# Mutations in a minibinder designed against the thioesterase YigI

The target was the medium/long-chain acyl-CoA thioesterase YigI from a Gammaproteobacteria bacterium.

Target sequence: MTNSPDTRPTFDFNEKVARSFMDNASVAGGLHGYLGFETVDVGPGTMQGRFEVREELLTSFGNMHGGVLSAFCDHLLGTVCYPVMKKGQWAATTEFKINLTRPVSRGIVDGYATIETFGRTQAVVRIDVTNEGRIAAIAQGTVTIMDPRA

Starting binder sequence: MSRFQRIVVDSAEEAVREARDEEEALERATRKLMERTGLSPARARAVAQIHLHNQFGEDVDAVIREARRRQR

Structure prediction before any mutation:
């Protein structure tokens, strides 16, 4: 594992876009604001999101709704490419799969998105979701990269 | 491209064309988004800030200075 070659892409990183996501986390309105999603770190091809478990995010059985974790992964997929895309491009999630591997009932949820491949019109992104330091979900998805004036 | 995406792109472009510096461009883009989409001030500012840099790069002031130099 540790001896595998590092084959991840290199990136042109726009620090101002990265800063803008971190500065504007939890902005009132919108689903991500309603759910309390924050952007806590952004690097070239990486993004860490975070939110706090709240009672209204749980099912009646006391565990977090899998749809909330899915929304969290979709949010990270939809945003992780912006600091590294060409000027004026837009990104949107095309698809992803999530495996819900551990119940979540309290504390802090972190999501760690990494761009694994980065092409002209598509990126593949992997996300590890942790709760209180332990893996709670794993996701992988495809992001479509578009030119709005094409 | 959705109507919302078009509004965001157009508002950022107009703001940069009209403004004297990046701070004014952000203020103008924010106001245009509020008027055109009904977004709250906080959301409009967040969207404007992200997309000014997404569209024009890290140094929006430089883009504005170059545009104004070419006009005069």
């Amino acid at each position: 594992m540790t001896n595998s070659p590092d084959t991840r892409p290199t990136f042109d990183f726009n620090e101002k876009v990265a800063r803008s996501f971190m500065d504007n986390a939890s902005v009132a309105g919108g689903l991500h604001g309603y759910l309390g999603f924050e952007t806590v770190d952004v690097g070239p091809g990486t993004m860490q999101g975070r939110f706090e478990v709240r009672e209204e995010l749980l099912t009646s059985f006391g565990n977090m709704h899998g749809g909330v974790l899915s929304a969290f992964c979709d949010h990270l997929l939809g945003t992780v490419c912006y600091p590294v895309m060409k000027k004026g491009q837009w990104a949107a999630t095309t698809e992803f799969k999530i495996n819900l591997t551990r119940p979540v009932s309290r504390g802090i949820v972190d999501g760690y998105a990494t761009i694994e491949t980065f092409g002209r019109t598509q990126a593949v992104v992997r996300i590890d979701v942790t709760n209180e330091g332990r893996i709670a979900a794993i996701a992988q998805g495809t992001v479509t990269i578009m030119d709005p004036r094409a | 491209m959705s109507r919302f995406q078009r509004i965001v792109v157009d508002s950022a472009e107009e703001a940069v064309r009209e403004a004297r510096d990046e701070e004014e461009a952000l203020e103008r883009a924010t106001r245009k988004l509020m008027e055109r989409t009904g977004l709250s001030p906080a959301r409009a500012r967040a969207v404007a800030q992200i997309h000014l840099h997404n569209q024009f790069g890290e140094d929006v002031d430089a883009v504005i200075r170059e545009a104004r130099r070419r006009q005069r």

All structures and binding outcomes were computational predictions, with no experimental measurements behind them.

## p.Glu13Tyr, p.Ala46Val and p.Glu58Gly

In the starting binder, Glu13 (helix 1) formed a salt bridge with target Arg149, Ala46 (helix 3) rested against target Asn24 and Val27, and Glu58 (a loop) engaged target Asn14, Glu15 and Lys16. The binder bearing all three mutations was predicted to underperform it severely. No reliable pose emerged, so the failure could not be traced to particular contacts. The starting binder remained the working design.

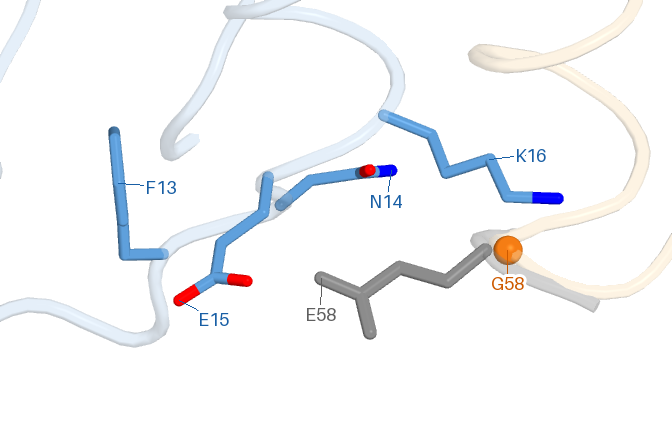
p.Glu58Gly beside target Phe13, Asn14, Glu15 and Lys16, with the old side chain gray, the new residue orange and the target blue. These views use one predicted model apiece and draw its polar contacts as dashes; the text follows the consensus of the predictions, so the two can differ.

## p.Val9Glu and p.Arg43Tyr

Binder Val9 (helix 1) touched target Trp90, and Arg43 (helix 3) touched target Val27. With both mutations included, the binder was expected to outbind the working design, and both were carried forward. Glu9 hydrogen-bonded to Trp90 and packed against it and target Pro148, while Tyr43 extended its contacts to target Gly29 and His32. A carboxylate can accept the indole's hydrogen bond, and a flat ring suits exposed glycine backbone, so either mutation might have helped.

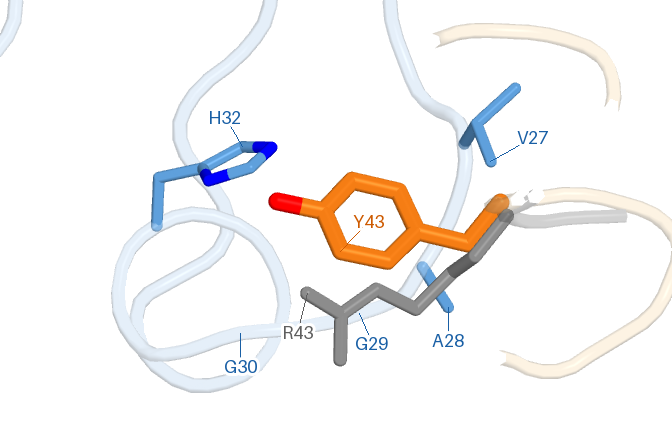
p.Arg43Tyr near target Val27, Ala28, Gly29, Gly30 and His32.

## p.Ile50His, p.His51Arg and p.His53Ile

In binder helix 3, Ile50 contacted target Ser20 and Phe21, His51 target Tyr82 and Trp90, and His53 target Asn14, Lys16 and Val17. Relative to the working design, this variant was predicted to bind far worse and was discarded. His50 and Arg51 gained hydrogen bonds to the target backbone, but Arg51 left Tyr82 and Ile53 lost the backbone bond to Asn14. Polar or charged replacements beside the target's aromatic rings may have cost more than those bonds returned.

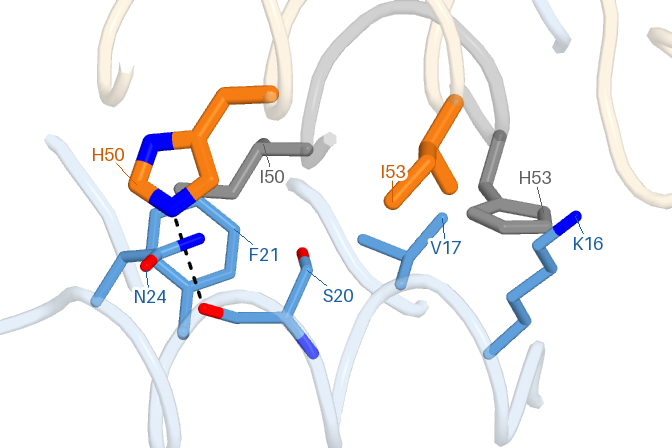
p.Ile50His and p.His53Ile with target Lys16, Val17, Ser20, Phe21 and Asn24.

## p.Tyr43Met and p.His51Asn

Binder Tyr43 lay against target Val27, Gly29 and His32, and His51 against target Tyr82 and Trp90. With these mutations, binding was expected to fall sharply, and the working design was retained. The variant could not be placed with confidence. Removing both rings plausibly weakened packing, although no contacts were available to confirm this.

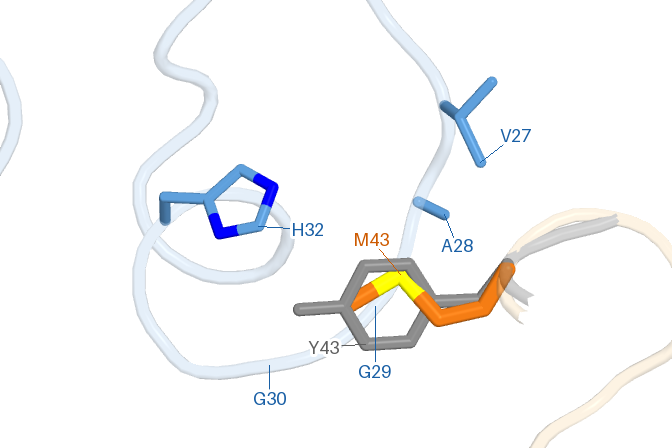
p.Tyr43Met, superimposed on the working design's pose, near target Val27, Gly29 and His32.

## p.Glu9Leu and p.Gln49Ser

Binder Glu9 contacted target Trp90 and Pro148, while Gln49 (helix 3) hydrogen-bonded to target Ser20, Asp23 and Asn24. The binder bearing this pair was predicted to perform like the working design and was not adopted. Leu9 packed against Trp90, Pro148 and Arg149 of the target, and Ser49 bonded only to Ser20. The lost hydrogen bonds were apparently dispensable or offset.

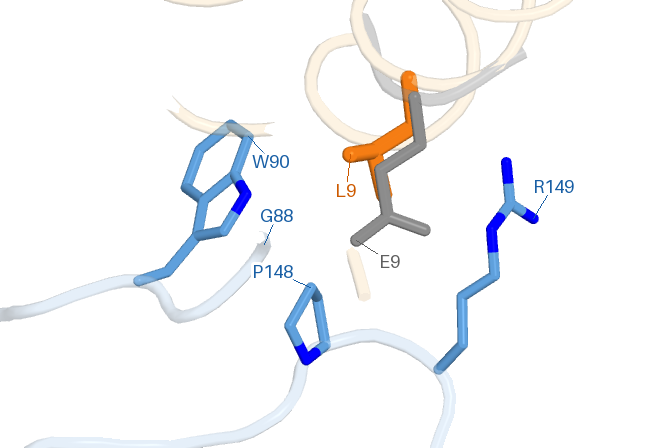
p.Glu9Leu among target Gly88, Trp90, Pro148 and Arg149.

## p.His53Tyr

Binder His53 touched target Lys16 and Val17, and its backbone bonded to target Asn14. With tyrosine here, the binder was expected to outbind the working design, and the mutation was kept. Tyr53 preserved the Asn14 and Lys16 contacts, though not that with Val17, and binder Glu22 (helix 2) gained a salt bridge to Lys16. The larger ring may have supported the lysine's aliphatic stem and helped position its charge.

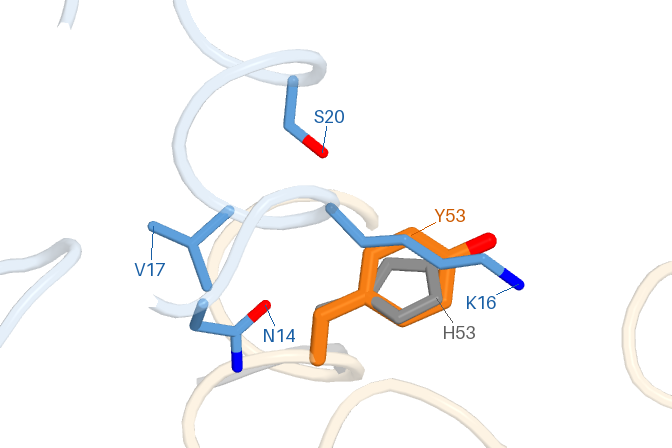
p.His53Tyr with target Asn14, Lys16, Val17 and Ser20.

## p.Gly57Thr

Gly57, in the binder loop after helix 3, only grazed target Asn14 and Lys87. Relative to the working design, p.Gly57Thr was predicted to bind much worse and was rejected. Thr57 made no persistent target contact, and the small changes elsewhere did not explain the loss. Glycine may have allowed a backbone conformation that other residues adopt poorly.

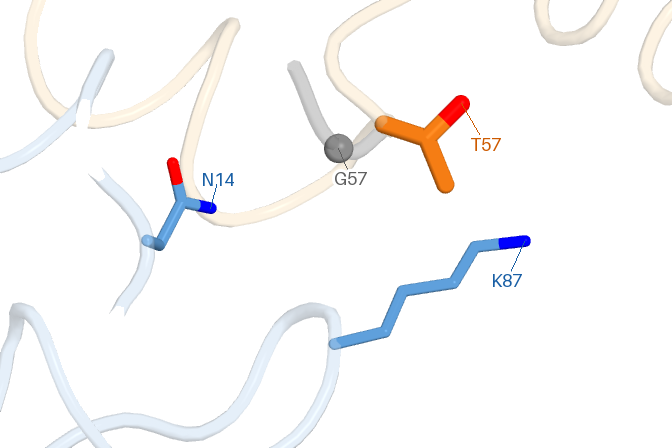
p.Gly57Thr near target Asn14 and Lys87.

## p.Val8Ile

Binder Val8 (helix 1) packed against target Trp90. With isoleucine in its place, binding was expected to stay level, and the working design was unchanged. Ile8 made the same contact, suggesting that the extra carbon fitted but added little.

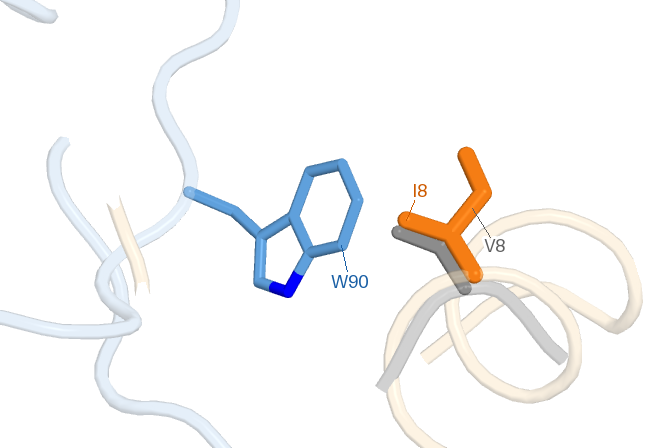
p.Val8Ile beside target Trp90.

## p.Asp10His, p.Ala46Asp and p.Glu58Asp

Binder Asp10 (helix 1) paired with target Arg149, Ala46 touched target Asn24, and Glu58 lay along target Asn14 to Lys16. The binder bearing these mutations was predicted to underperform the working design and was dropped. His10 lost the salt bridge, Asp46 still touched Asn24, and the shorter Asp58 kept only a backbone bond to Lys16. Binder Gln49 also lost its bonds to target Asp23 and Asn24. Any of these losses could have contributed.

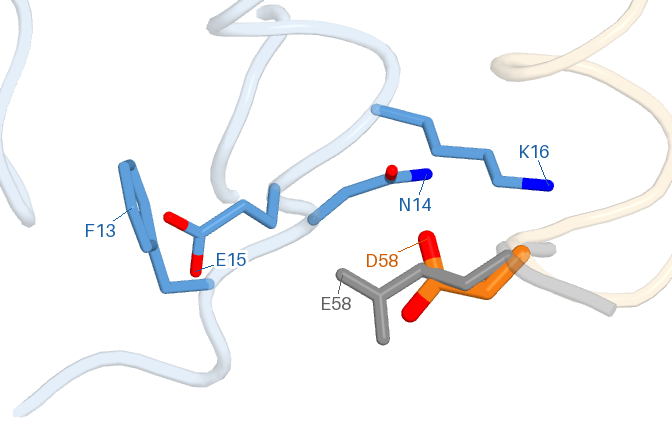
p.Glu58Asp alongside target Phe13, Asn14, Glu15 and Lys16.

## p.Glu9Met, p.Asn54Val and p.Glu58Gln

Binder Glu9 now contacted target Trp90, Pro148 and Arg149; Asn54 (helix 3) bonded to the backbone of target Gly88 and Gln89; and Glu58 adjoined target Asn14 to Lys16. With all three mutations included, the binder was expected to underperform the working design, which was retained. Met9 touched only Pro148. Val54 lost the Gln89 bond but reached target Val17 and Tyr82, and Gln58 kept its hydrogen bonds with less packing. New hydrophobic contact and relief of the like-charge approach to Glu15 apparently did not cover the losses.

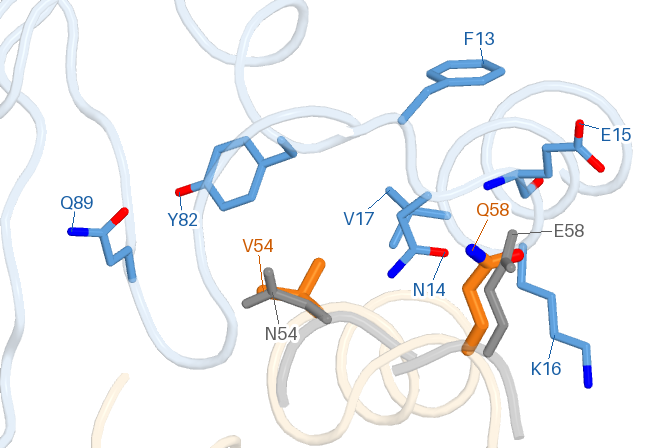
p.Asn54Val and p.Glu58Gln with target Asn14, Glu15, Lys16, Val17, Tyr82 and Gln89.

## p.Ala29Leu, p.Ser40Pro and p.Gln49Ser

Binder Ala29 (helix 2) had no stable target contact, Ser40 (a loop) brushed target Ala28, and Gln49 bonded to target Ser20, Asp23 and Asn24. Relative to the working design, this variant was predicted to bind better, and all three mutations were carried forward. Ser49 bonded to Ser20 through its side chain and backbone, while Leu29 and Pro40 made no lasting target contact. Binder Arg6 and Tyr43 reached target Arg149 and Gly30, respectively. Leucine and proline might have stabilized the binder's fold, but the contacts did not single out a cause.

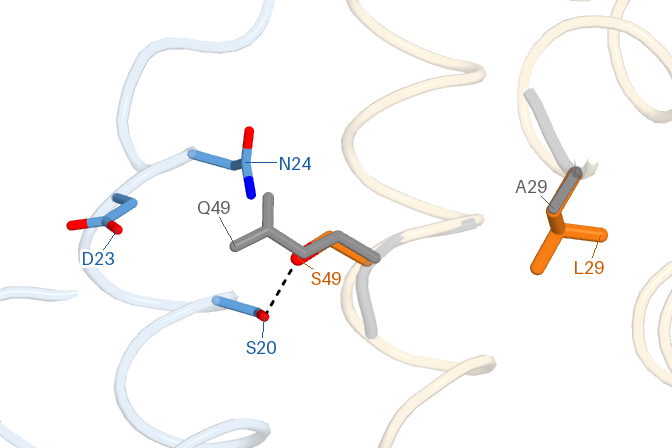
p.Gln49Ser and p.Ala29Leu, shown with target Ser20, Asp23 and Asn24.

## p.Glu9Leu, p.Asp10Ile and p.Glu58Asp

Binder Glu9 and Asp10 both paired with target Arg149, Glu9 also touched target Trp90 and Pro148, and Glu58 adjoined target Asn14 to Lys16. With these mutations, binding was expected to decrease, and the variant was set aside. Neither Leu9 nor Ile10 held a target contact, and Asp58 reached only Lys16. Removing both acidic partners of Arg149 probably loosened helix 1, although shortening residue 58 may also have mattered.

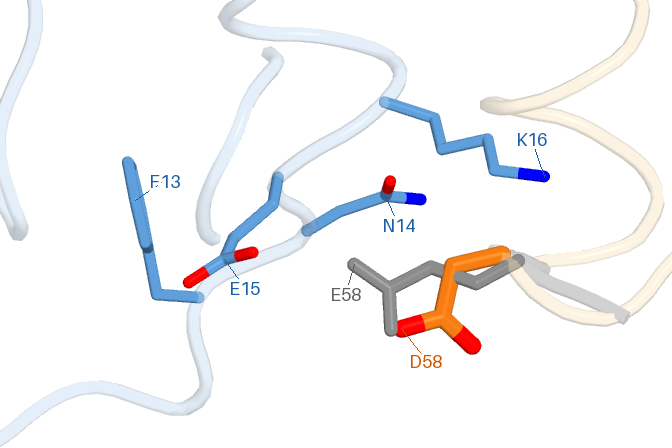
p.Glu58Asp near target Asn14, Glu15 and Lys16.

## p.Gly57Lys

Binder Gly57 lay in faint contact with target Asn14 and Lys87. The binder bearing p.Gly57Lys was predicted to underperform the working design by a wide margin and was discarded. Lys57 bonded to the backbone of target Met85 and touched target Lys86 and Lys87, but neighboring Glu58 lost its Asn14 contact and Glu15 backbone bond. Together with p.Gly57Thr, this suggested that the loop needed glycine's flexibility or small size.

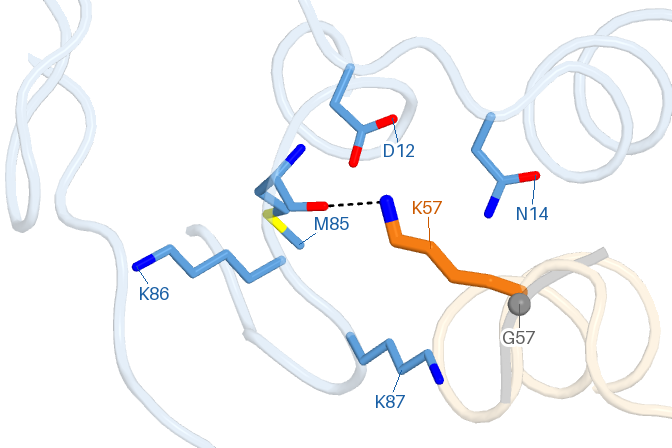
p.Gly57Lys with target Asn14, Met85, Lys86 and Lys87.

## p.Tyr43Ala, p.His51Phe and p.Glu58Asp

Binder Tyr43 covered target Gly29, Gly30 and His32; His51 met target Tyr82 and Trp90; and Glu58 ran along target Asn14 to Lys16. With this set included, the binder was expected to fall far below the working design, which was kept. Phe51 retained both aromatic partners, but Ala43 merely skimmed target Ala28 and Asp58 reached only Lys16. The two shortened side chains were plausible causes, though neither was tested alone.

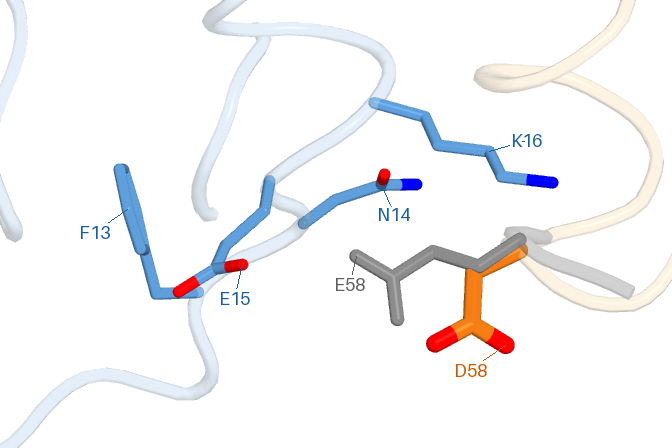
p.Glu58Asp beside target Phe13 to Lys16.

## p.Arg6Asp

Binder Arg6 (helix 1) leaned against target Arg149. Relative to the working design, p.Arg6Asp was predicted to bind about the same and was not adopted. Asp6 added a salt bridge and a backbone hydrogen bond to Arg149. Because binder Glu9 and Asp10 already paired with that arginine, a further acid was probably redundant.

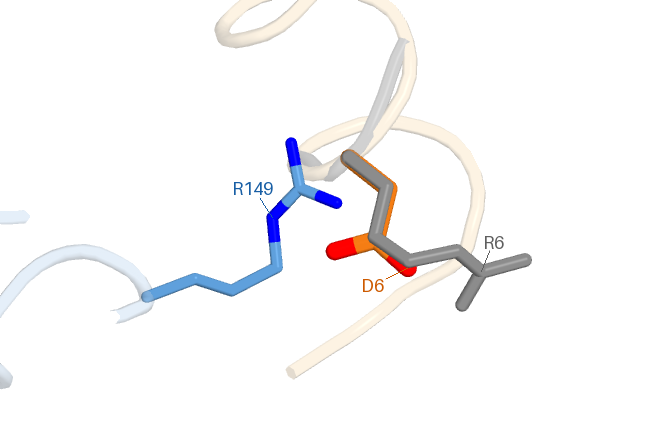
p.Arg6Asp beside target Arg149.

## p.Asp10Gln and p.Ser49Lys

Binder Asp10 paired with target Arg149, and Ser49 bonded to target Ser20. With both mutations, binding was expected to decrease, so neither was kept. Gln10 made no sustained target contact, and Lys49 exchanged the Ser20 bonds for a salt bridge with target Asp23. Binder Glu9 also lost its packing against target Trp90. The new ion pair apparently failed to compensate.

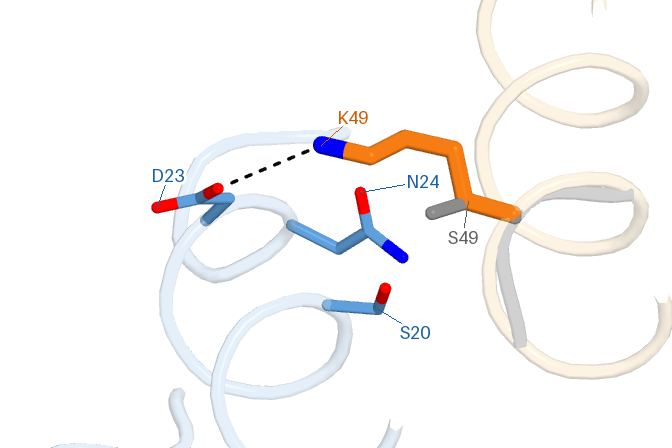
p.Ser49Lys with target Ser20, Asp23 and Asn24.

## p.Arg6Lys, p.Ala46Lys and p.Tyr53Leu

Binder Arg6 touched target Arg149, Ala46 sat against target Asn24 and Val27, and Tyr53 contacted target Asn14 and Lys16. The binder bearing these mutations was predicted to underperform the working design severely and was rejected. No dependable pose was obtained, leaving crowding at position 46 and loss of the ring at 53 as conjectures.

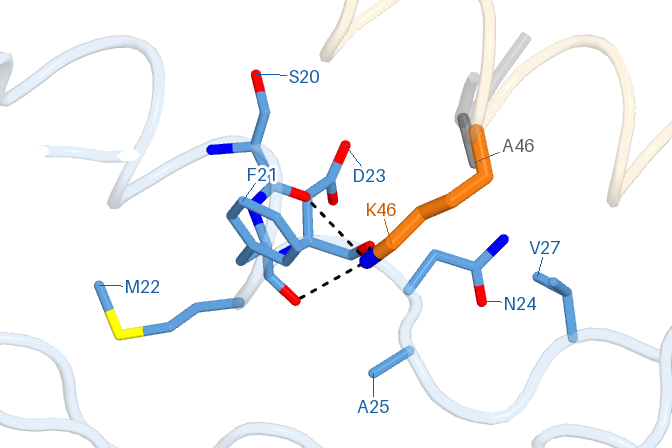
p.Ala46Lys near target Ser20, Phe21, Asp23, Asn24 and Val27.

## p.Tyr53Asp

Binder Tyr53 packed against target Lys16, and its backbone bonded to target Asn14. With aspartate here, the binder was expected to fall well below the working design, which was retained. Asp53 gained a salt bridge to Lys16, a hydrogen bond to target Ser20 and contact with target Val17, but lost the Asn14 bond. The site seemed to prefer a ring, perhaps because a carboxylate is costly to desolvate and favors helices poorly.

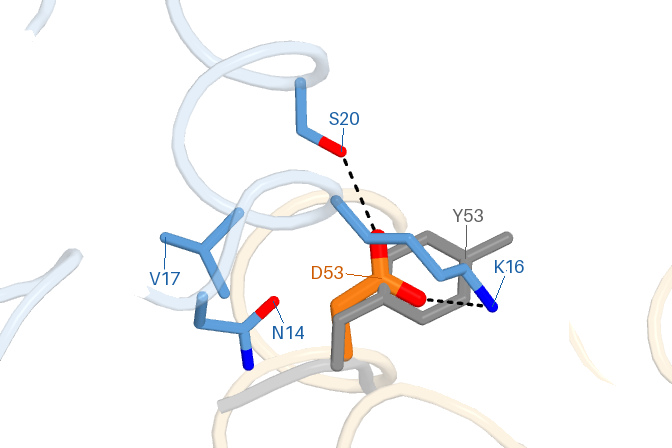
p.Tyr53Asp with target Asn14, Lys16, Val17 and Ser20.

## p.Glu9Leu and p.Tyr43Gln

Binder Glu9 engaged target Trp90, Pro148 and Arg149, and Tyr43 covered target Gly29, Gly30 and His32. Relative to the working design, this variant was predicted to bind similarly and was not carried forward. Leu9 packed against Pro148 and Arg149, while Gln43 touched target Ala28 and Gly29 and bonded to the Ala28 backbone. Binder Phe4 reached Trp90, and Glu13 paired with Arg149, possibly replacing what Glu9 had supplied.

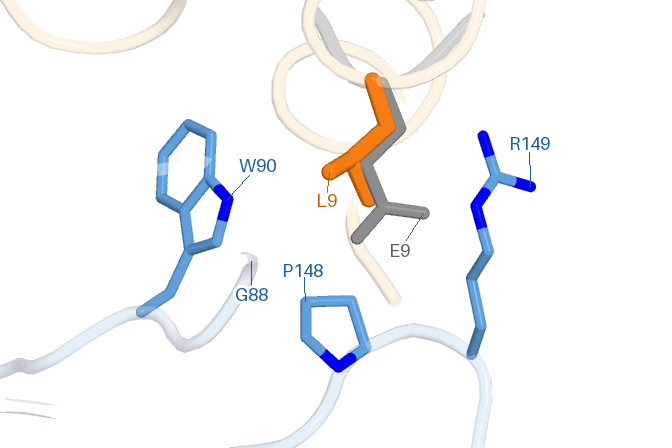
p.Glu9Leu near target Gly88, Trp90, Pro148 and Arg149.

## Final design and preferences of the target

The best design carried p.Val9Glu, p.Ala29Leu, p.Ser40Pro, p.Arg43Tyr, p.Gln49Ser and p.His53Tyr. It had a confidently modelled interface and was predicted to bind far better than the starting binder.

Final binder sequence: MSRFQRIVEDSAEEAVREARDEEEALERLTRKLMERTGLPPAYARAVASIHLYNQFGEDVDAVIREARRRQR

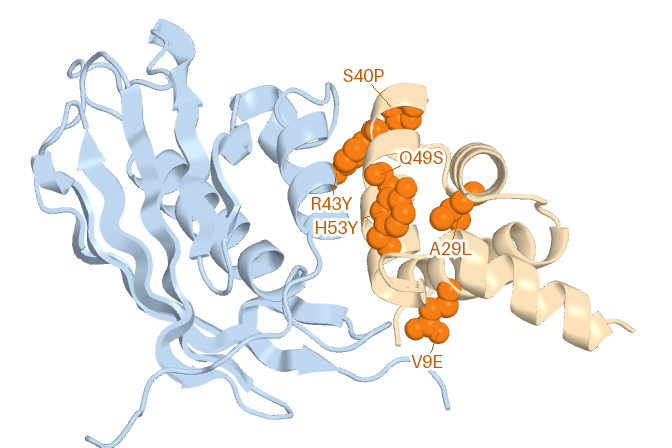
The final complex, with the target pale blue, the binder pale orange and side chains differing from the start as orange spheres.

On binder helix 1, the predictions favored a branched hydrophobic residue at position 8 against target Trp90, and Glu9 and Asp10 facing target Arg149. Leu9 was tolerated in variants retaining Asp10. Every variant lacking Asp10 fared worse, although each carried other mutations.

On helix 3, they favored Tyr43 over the target's Gly29 to His32 loop, with glutamine a possible alternative; serine or glutamine at 49 beside target Ser20; and a ring, preferably tyrosine, at 53 against target Lys16. They also supported keeping small Ala46, hydrophobic Ile50 against target Phe21, His51 by target Tyr82 and Trp90, Asn54 at the target's Gly88 and Gln89 backbone, and the full reach of Glu58 in the following loop. Those residues were changed only in combinations, so their individual roles remained uncertain.

The clearest changes to avoid were replacing Gly57 and placing aspartate at 53. In these predictions, an added salt bridge did not by itself signal better binding.